Q: What is the target?

A: It is tRNA (cytidine(34)-2'-O)-methyltransferase from Alphaproteobacteria, or possibly one domain of it.

Q: The target sequence is MNLVLFQPEIPQNTGAIIRLCSCLSVPMEIIEPCGFIMGDKRIKRVAMDYKMKNEIIRHKSWEAFYEKKRQSNKRLILFTTKVKKSFRDFNFINEDLLLFGNESSGVPERVRDKVDESVTIPIAKDARSLNISMSVAIGVSEAMRQIEAK

The starting design, a 91-residue minibinder, is GKFEKYEFKSEEDFIEQFVEAANDFEEALKKKDAKEVAKALKKLGSMALSFIKQDKDKKYTRYAVAAFMVVLPQLMFDPEIAEAVLELLKQ

Modelled complex:
Amino acid sequence: MNLVLFQPEIPQNTGAIIRLCSCLSVPMEIIEPCGFIMGDKRIKRVAMDYKMKNEIIRHKSWEAFYEKKRQSNKRLILFTTKVKKSFRDFNFINEDLLLFGNESSGVPERVRDKVDESVTIPIAKDARSLNISMSVAIGVSEAMRQIEAK
Amino acid sequence: GKFEKYEFKSEEDFIEQFVEAANDFEEALKKKDAKEVAKALKKLGSMALSFIKQDKDKKYTRYAVAAFMVVLPQLMFDPEIAEAVLELLKQ
């Protein structure tokens, strides 16, 4: 099971996610362009533990990522607020790529149309929006809980 | 010192309450308000610990651990705020 970030915009969120994936031994992929430079010292300062264990796979574009995904047997699972199916009702497997959209706009329709499945993390309607790093923490934790229980 | 104890009806309830507190933390961090960051961080830690203790079968403990883990690195993006917050947490 791999984590995939679509064009992340806020380095603080990406840094937190990199450390989380390092601690949980979850392989991480990023679909560029980012709203920041990956060589930024702020990212390096937060992410140094990950560099010691794993390489982050960087894709120059959505199209480059999707071509590689098409050549694989992996499933692309989008976490989005635009569907009603709860992530708790979804059966995650080791071949899953968990896709999270960028902070301002998620993913464009052309990306949503190409994913294999979409799920949501349900929160109260009147609650403030869910930060992407928190969304990743919750989604990855549930997927790992299911996969490890097998 | 006083210890805040939180109770949660379920893992969904934990997520909702923790997310609201994490939003408060993020707002305080953007404003560089060290006192509010320290307050929010204490609340997040107490909530995570309370949920872990409540989750006796450890079925959802990873939720609390992972949720708290993504909070801490955000503080490292500004070492001066991180230092001020650590001083406030020492009392």

Where does it sit?

A: Mainly its first and third helices lie against a largely helical site, where target Leu20, Met134, Ala137 and Ile138 offer nonpolar surface and Arg45, Arg88, Arg128 and Arg145 carry positive charge. All structures and effects here are computed, and none is confirmed by experiment. Each design is compared with the template, the best design so far.

Q: Binder Glu11, in helix 1, forms a salt bridge with target Arg88, and Val71, in helix 3, grazes target Met134. What do Glu11→Asp and Val71→Leu do?

A: The design ranks far worse. Asp11 keeps the bridge and Leu71 rests on Met134, but binder Phe18 loses its contact with that methionine. The larger leucine may displace it, though neither mutation is isolated.

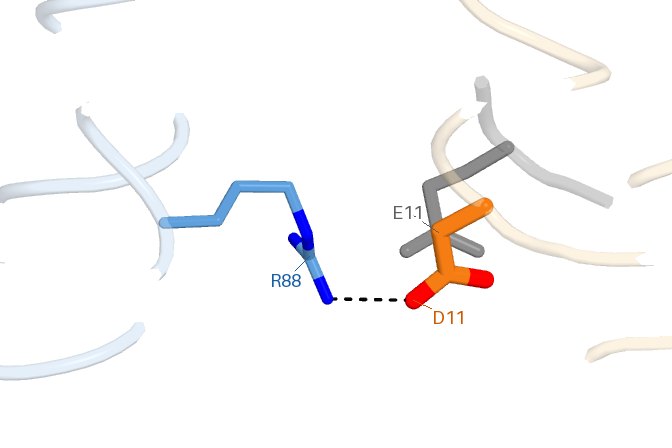
Glu11→Asp beside target Arg88, with the old side chain gray, the new one orange and the target blue. Dashes in these pictures mark polar contacts in a single prediction; the discussion ignores those that don't recur across predictions.

Q: What about Glu16→Met and Glu26→Leu in helix 1? Glu16 brushes target Ile123 and Ala124, while Glu26 hydrogen-bonds to target Asn131.

A: Predicted binding is greatly reduced, and no reliable pose emerges. Leucine cannot make that hydrogen bond, which may contribute.

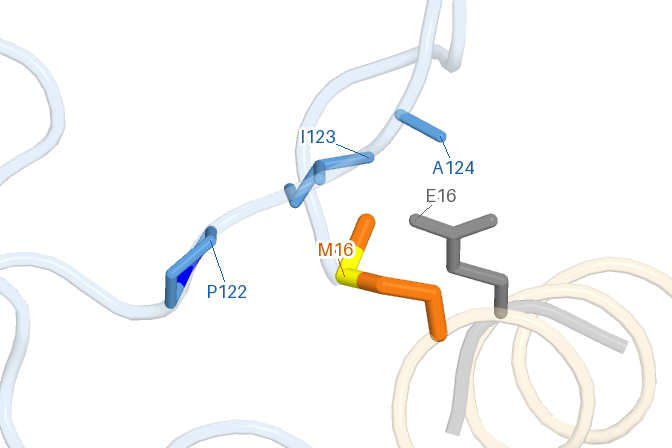
Glu16→Met near target Pro122, Ile123 and Ala124.

Q: Binder Asn23 lies against target Arg128. Tyr63, in helix 3, contacts target Phe87, Ser141 and Glu142, hydrogen-bonding to the glutamate. How do Asn23→Asp and Tyr63→His fare?

A: The modelled interface improves, and this becomes the template. His63 gives up Phe87 but reaches target Arg145 and hydrogen-bonds to both the side chain and backbone of Glu142. Asp23 puts negative charge beside Arg128. Either better polar match could account for the gain.

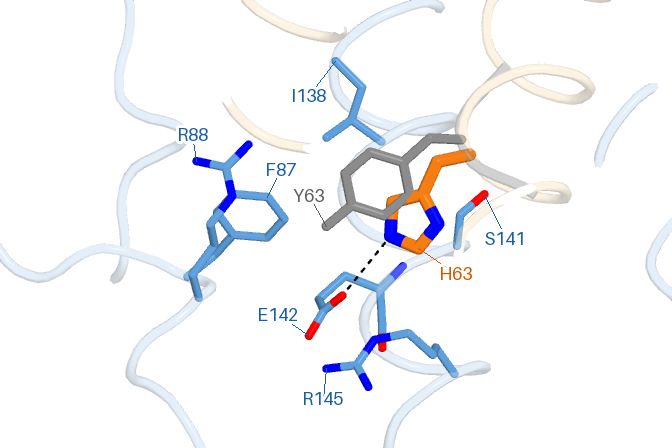
Tyr63→His among target Phe87, Ser141, Glu142 and Arg145.

Q: Suppose Glu11→Asp, at the bridge to target Arg88, accompanies Ala66→Asn, where helix 3 meets target Ala137.

A: The modelled interaction gets much weaker. The bridge survives, and Asn66 contacts target Leu20 and Leu24 and hydrogen-bonds to Ser141. An amide may be too large or polar here, although Asp11 could share the blame.

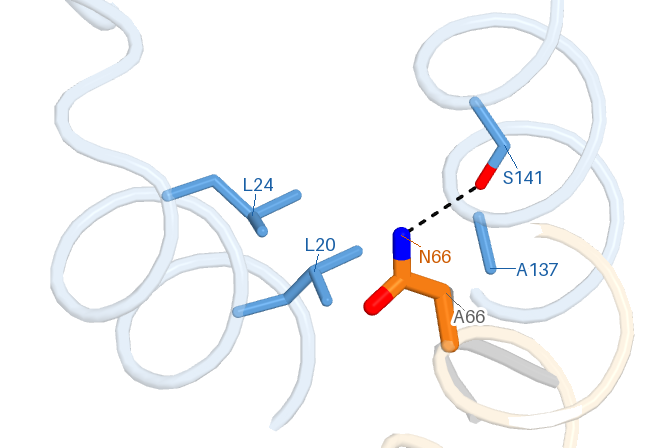
Ala66→Asn among target Leu20, Leu24, Ala137 and Ser141.

Q: And Glu11→Asp with Ala67→Ser? That helix 3 alanine sits on target Met134.

A: This one ranks worse. Asp11 still pairs with target Arg88, but Ser67 only skims Met134, Ala137 and Ile138. A hydroxyl probably suits this greasy patch poorly.

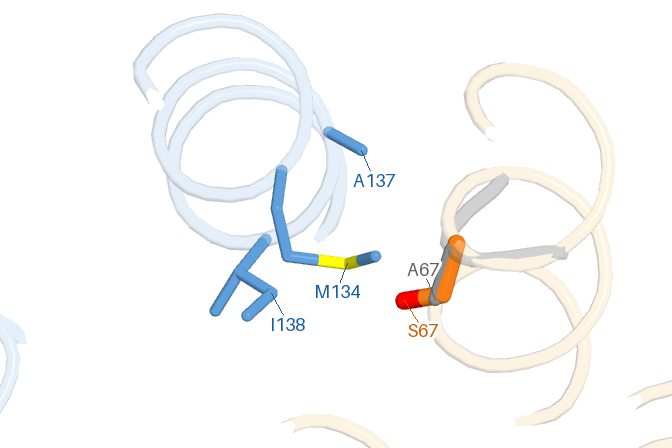
Ala67→Ser facing target Met134, Ala137 and Ile138.

Q: Binder Phe18 leans on target Met134, and Val70 nestles among target Leu20, Ser133, Met134 and Ala137. What follows from Phe18→Leu and Val70→Thr?

A: The design is predicted to bind far worse, with no dependable placement. One mutation shrinks a hydrophobic side chain and the other adds polarity, so either might undermine the nonpolar center.

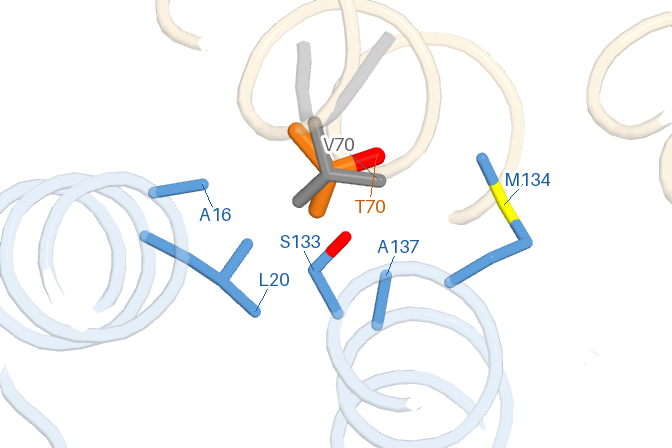
Val70→Thr amid target Ala16, Leu20, Ser133, Met134 and Ala137.

Q: In the template, Glu26 only grazes target Asn131. What if Glu26→Met joins Glu11→Asp?

A: The modelled interface deteriorates sharply. Met26 finds no lasting partner, and binder Glu16 loses a hydrogen bond to the backbone of target Ala124. Asp11 keeps its bridge, yet it recurs in losing designs, so the shorter acid may carry a cost that the contacts do not reveal.

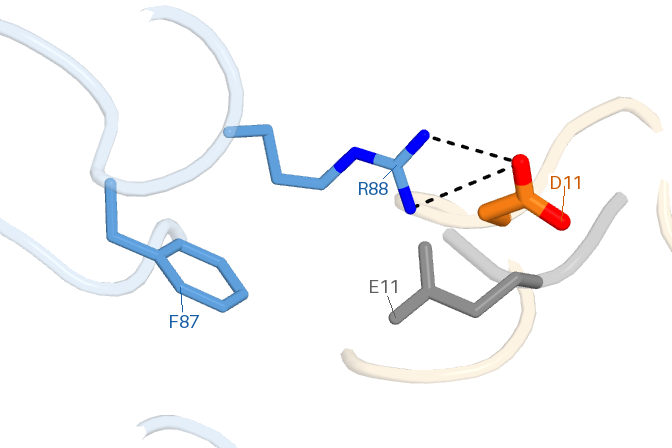
Glu11→Asp near target Phe87 and Arg88.

Q: Binder Glu12 also lies against target Arg88 in a salt bridge, while Gln74 has no consistent partner. How about Glu12→Asp and Gln74→Met?

A: Predicted binding is much reduced. Asp12 retains the bridge but loses the packing, and Met74 merely brushes target Asn13, Asn131 and Ser133. Shorter reach, or a nonpolar group in polar surroundings, could be responsible.

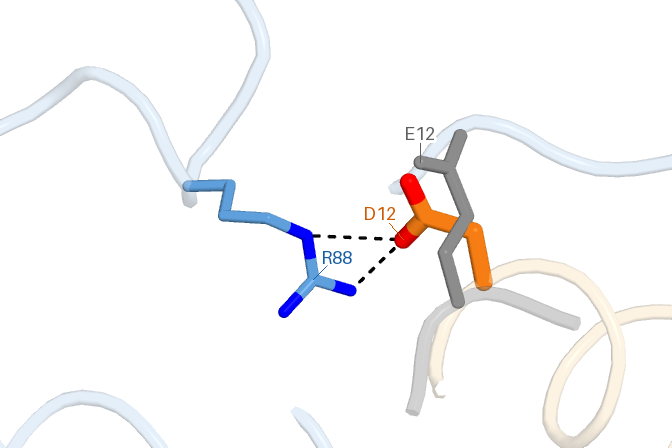
Glu12→Asp beside target Arg88.

Q: In helix 3, Arg62 contacts target Leu24, Ser141 and Met144 and pairs with Glu148; Met69 covers target Leu20 and Cys23. What happens with Arg62→Tyr and Met69→Tyr?

A: The design ranks far worse and has no trustworthy pose. Rigid rings may not fit where flexible chains lie.

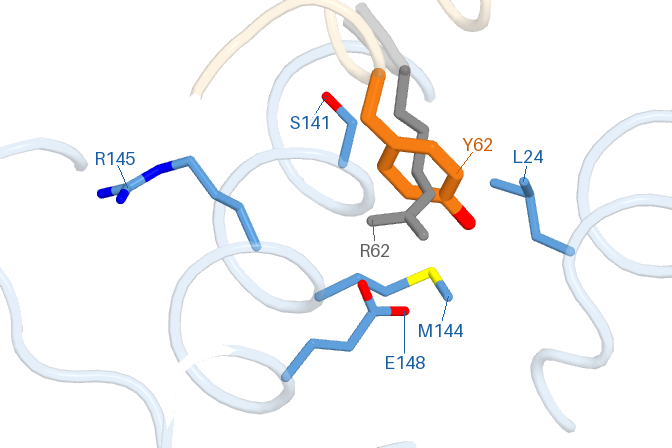
Arg62→Tyr near target Leu24, Ser141, Met144 and Glu148.

Q: Take Glu26→Arg, near target Asn131, with Ala66→Ile, against target Ala137.

A: The modelled interaction gets far weaker, leaving the pose uncertain. Like asparagine, isoleucine may crowd position 66, but the charge reversal could also hurt on this arginine-rich target.

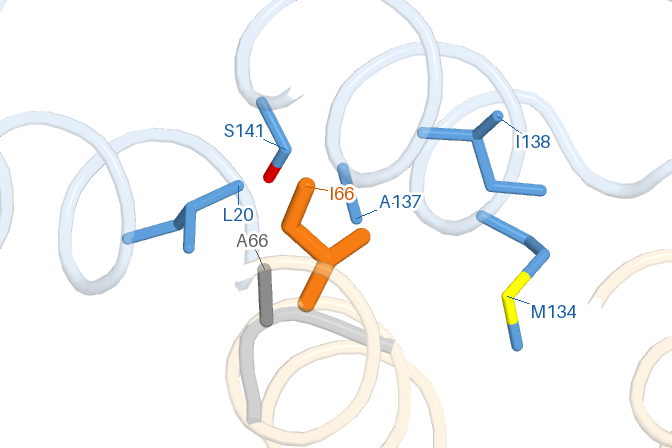
Ala66→Ile laid onto the template's pose, near target Leu20, Ala137 and Ser141.

Q: Glu11→Leu and Arg62→Leu replace the partners of target Arg88 and Glu148. What is the result?

A: Predicted binding is essentially unchanged. Leu11 rests on Arg88, which binder Tyr60 now also engages, and Leu62 stays on target Ser141 and Met144. Both salt bridges seem dispensable, perhaps because other contacts compensate.

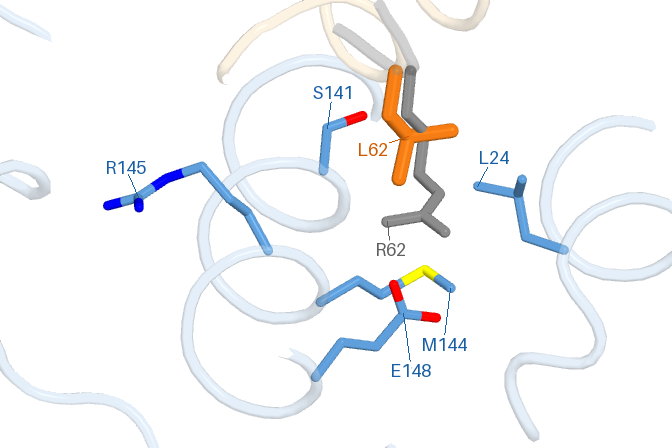
Arg62→Leu near target Ser141, Met144 and Glu148.

Q: Binder Glu20 holds no stable contact in the template, and Ala67 touches target Met134. What of Glu20→Ala and Ala67→Met?

A: The design is predicted to bind better and becomes the template. Met67 spans target Met134 and Ile138, whereas Ala20 just grazes target Lys125. Fuller hydrophobic coverage is the likely reason, consistent with the serine result, though it is not isolated.

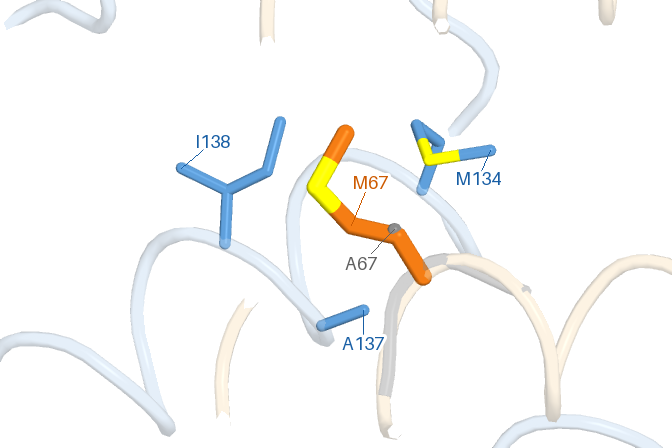
Ala67→Met against target Met134, Ala137 and Ile138.

Q: What if Arg62→Leu, at the bridge to target Glu148, comes with Leu72→Ile, a helix 3 position without regular target contact?

A: It ranks about the same, so the template stays. Leu62 preserves the packing on target Leu24, Ser141 and Met144, and Ile72 gains no partner. The arginine's hydrocarbon stem may matter more than its charge.

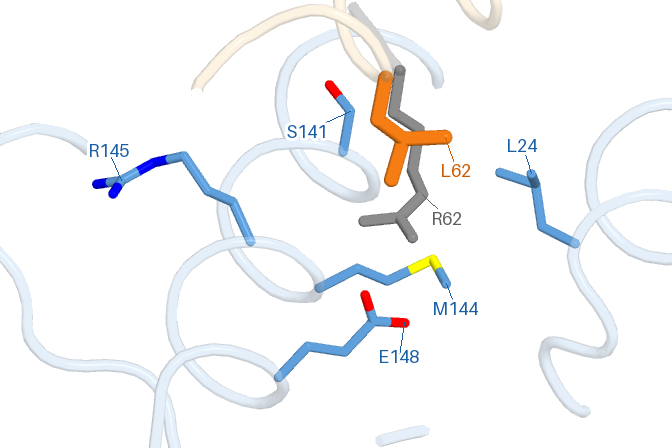
Arg62→Leu beside target Leu24, Ser141 and Met144.

Q: Consider Val70→Tyr and Val71→Leu. The first valine sits among target Leu20, Ser133, Met134 and Ala137; the second skims Met134.

A: Predicted binding is severely reduced, with no convincing pose. Tyrosine probably overfills the space at 70, although Leu71 also appears in an earlier losing design.

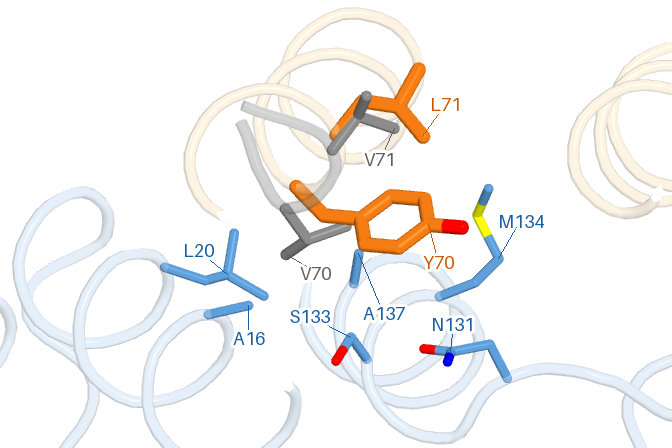
Val70→Tyr and Val71→Leu near target Leu20, Ser133, Met134 and Ala137.

Q: Ala22, in helix 1, lightly touches target Met134, and Met76, in helix 3, brushes target Arg19, Arg45 and Val46. How do Ala22→Phe and Met76→Leu do?

A: The modelled interaction gets stronger, making this the template. Phe22 lies on target Asn131 and Met134, while Leu76 remains marginal. Binder Gln74 also picks up target Gln12 and Asn13. The ring plausibly fills spare room, but the leucine may contribute.

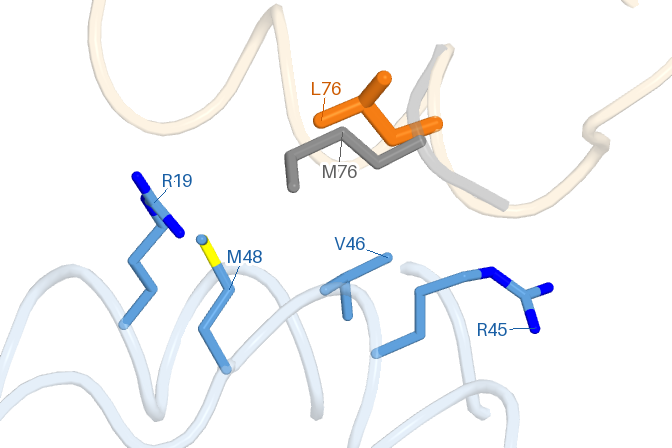
Met76→Leu near target Arg19, Arg45 and Val46.

Q: Binder Lys5 and Phe8 are loop residues with no sustained target contact. What about Lys5→Glu and Phe8→Tyr?

A: The ranking hardly moves, and neither is kept. Both new residues remain off the interface, which probably explains it.

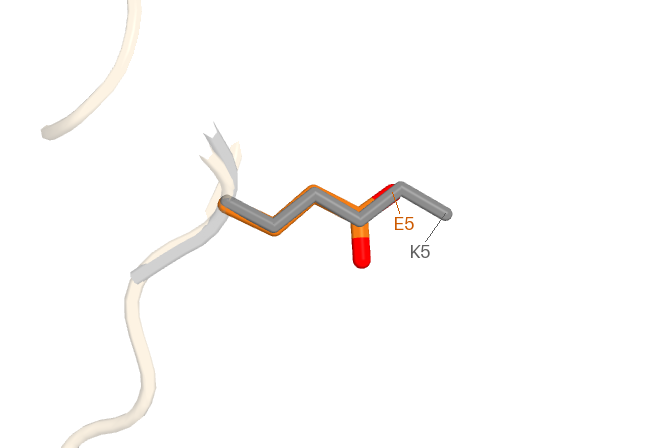
Lys5→Glu, with no target residue close enough to draw.

Q: Binder Lys59, in a loop, lies against the like-charged target Arg145. What comes of Lys59→Glu with Arg62→Leu, at the bridge to target Glu148?

A: Predicted binding is about unchanged. Glu59 forms a salt bridge with Arg145, but the Glu148 bridge goes, as does binder His63's hydrogen bond to the backbone of target Glu142. Gains and losses may cancel.

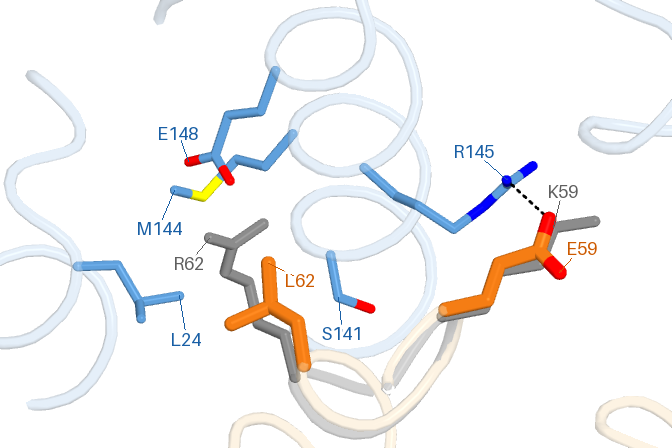
Arg62→Leu and Lys59→Glu near target Ser141, Met144, Arg145 and Glu148.

Q: Which design is best overall?

A: The one carrying Glu20→Ala, Ala22→Phe, Asn23→Asp, Tyr63→His, Ala67→Met and Met76→Leu. It ranks far better than the start, and its interface is predicted with confidence.

Its sequence is GKFEKYEFKSEEDFIEQFVAAFDDFEEALKKKDAKEVAKALKKLGSMALSFIKQDKDKKYTRHAVAMFMVVLPQLLFDPEIAEAVLELLKQ

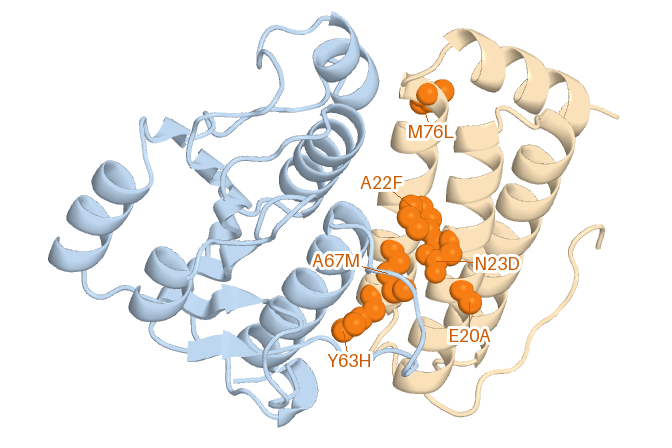
The final complex, with the target pale blue, the binder pale orange and the mutated side chains as orange spheres.

Q: What does this target want from a binder?

A: The predictions favor hydrophobic coverage of target Met134 and Ile138 by binder Ile15, Phe18, Phe22 and Met67, with small Ala66 and Val70 against target Ala137 and flexible Met69 on target Leu20. Binder Phe77 covers a neighboring patch around target Ile43 and Val46.

Around that center, they favor polar partners: binder Asp23 for target Arg128, His63 for target Glu142, Glu26 for target Asn131 and Gln74 for target Asn13 and Ser133. Position 62 tolerates arginine or leucine.

They disfavor designs with bulkier or polar residues at binder positions 66 and 70, serine at 67, leucine at 71, tyrosines at 62 and 69, a replaced Glu26, or aspartate at 11 or 12. Because the mutations come in pairs, each single-position preference remains an inference.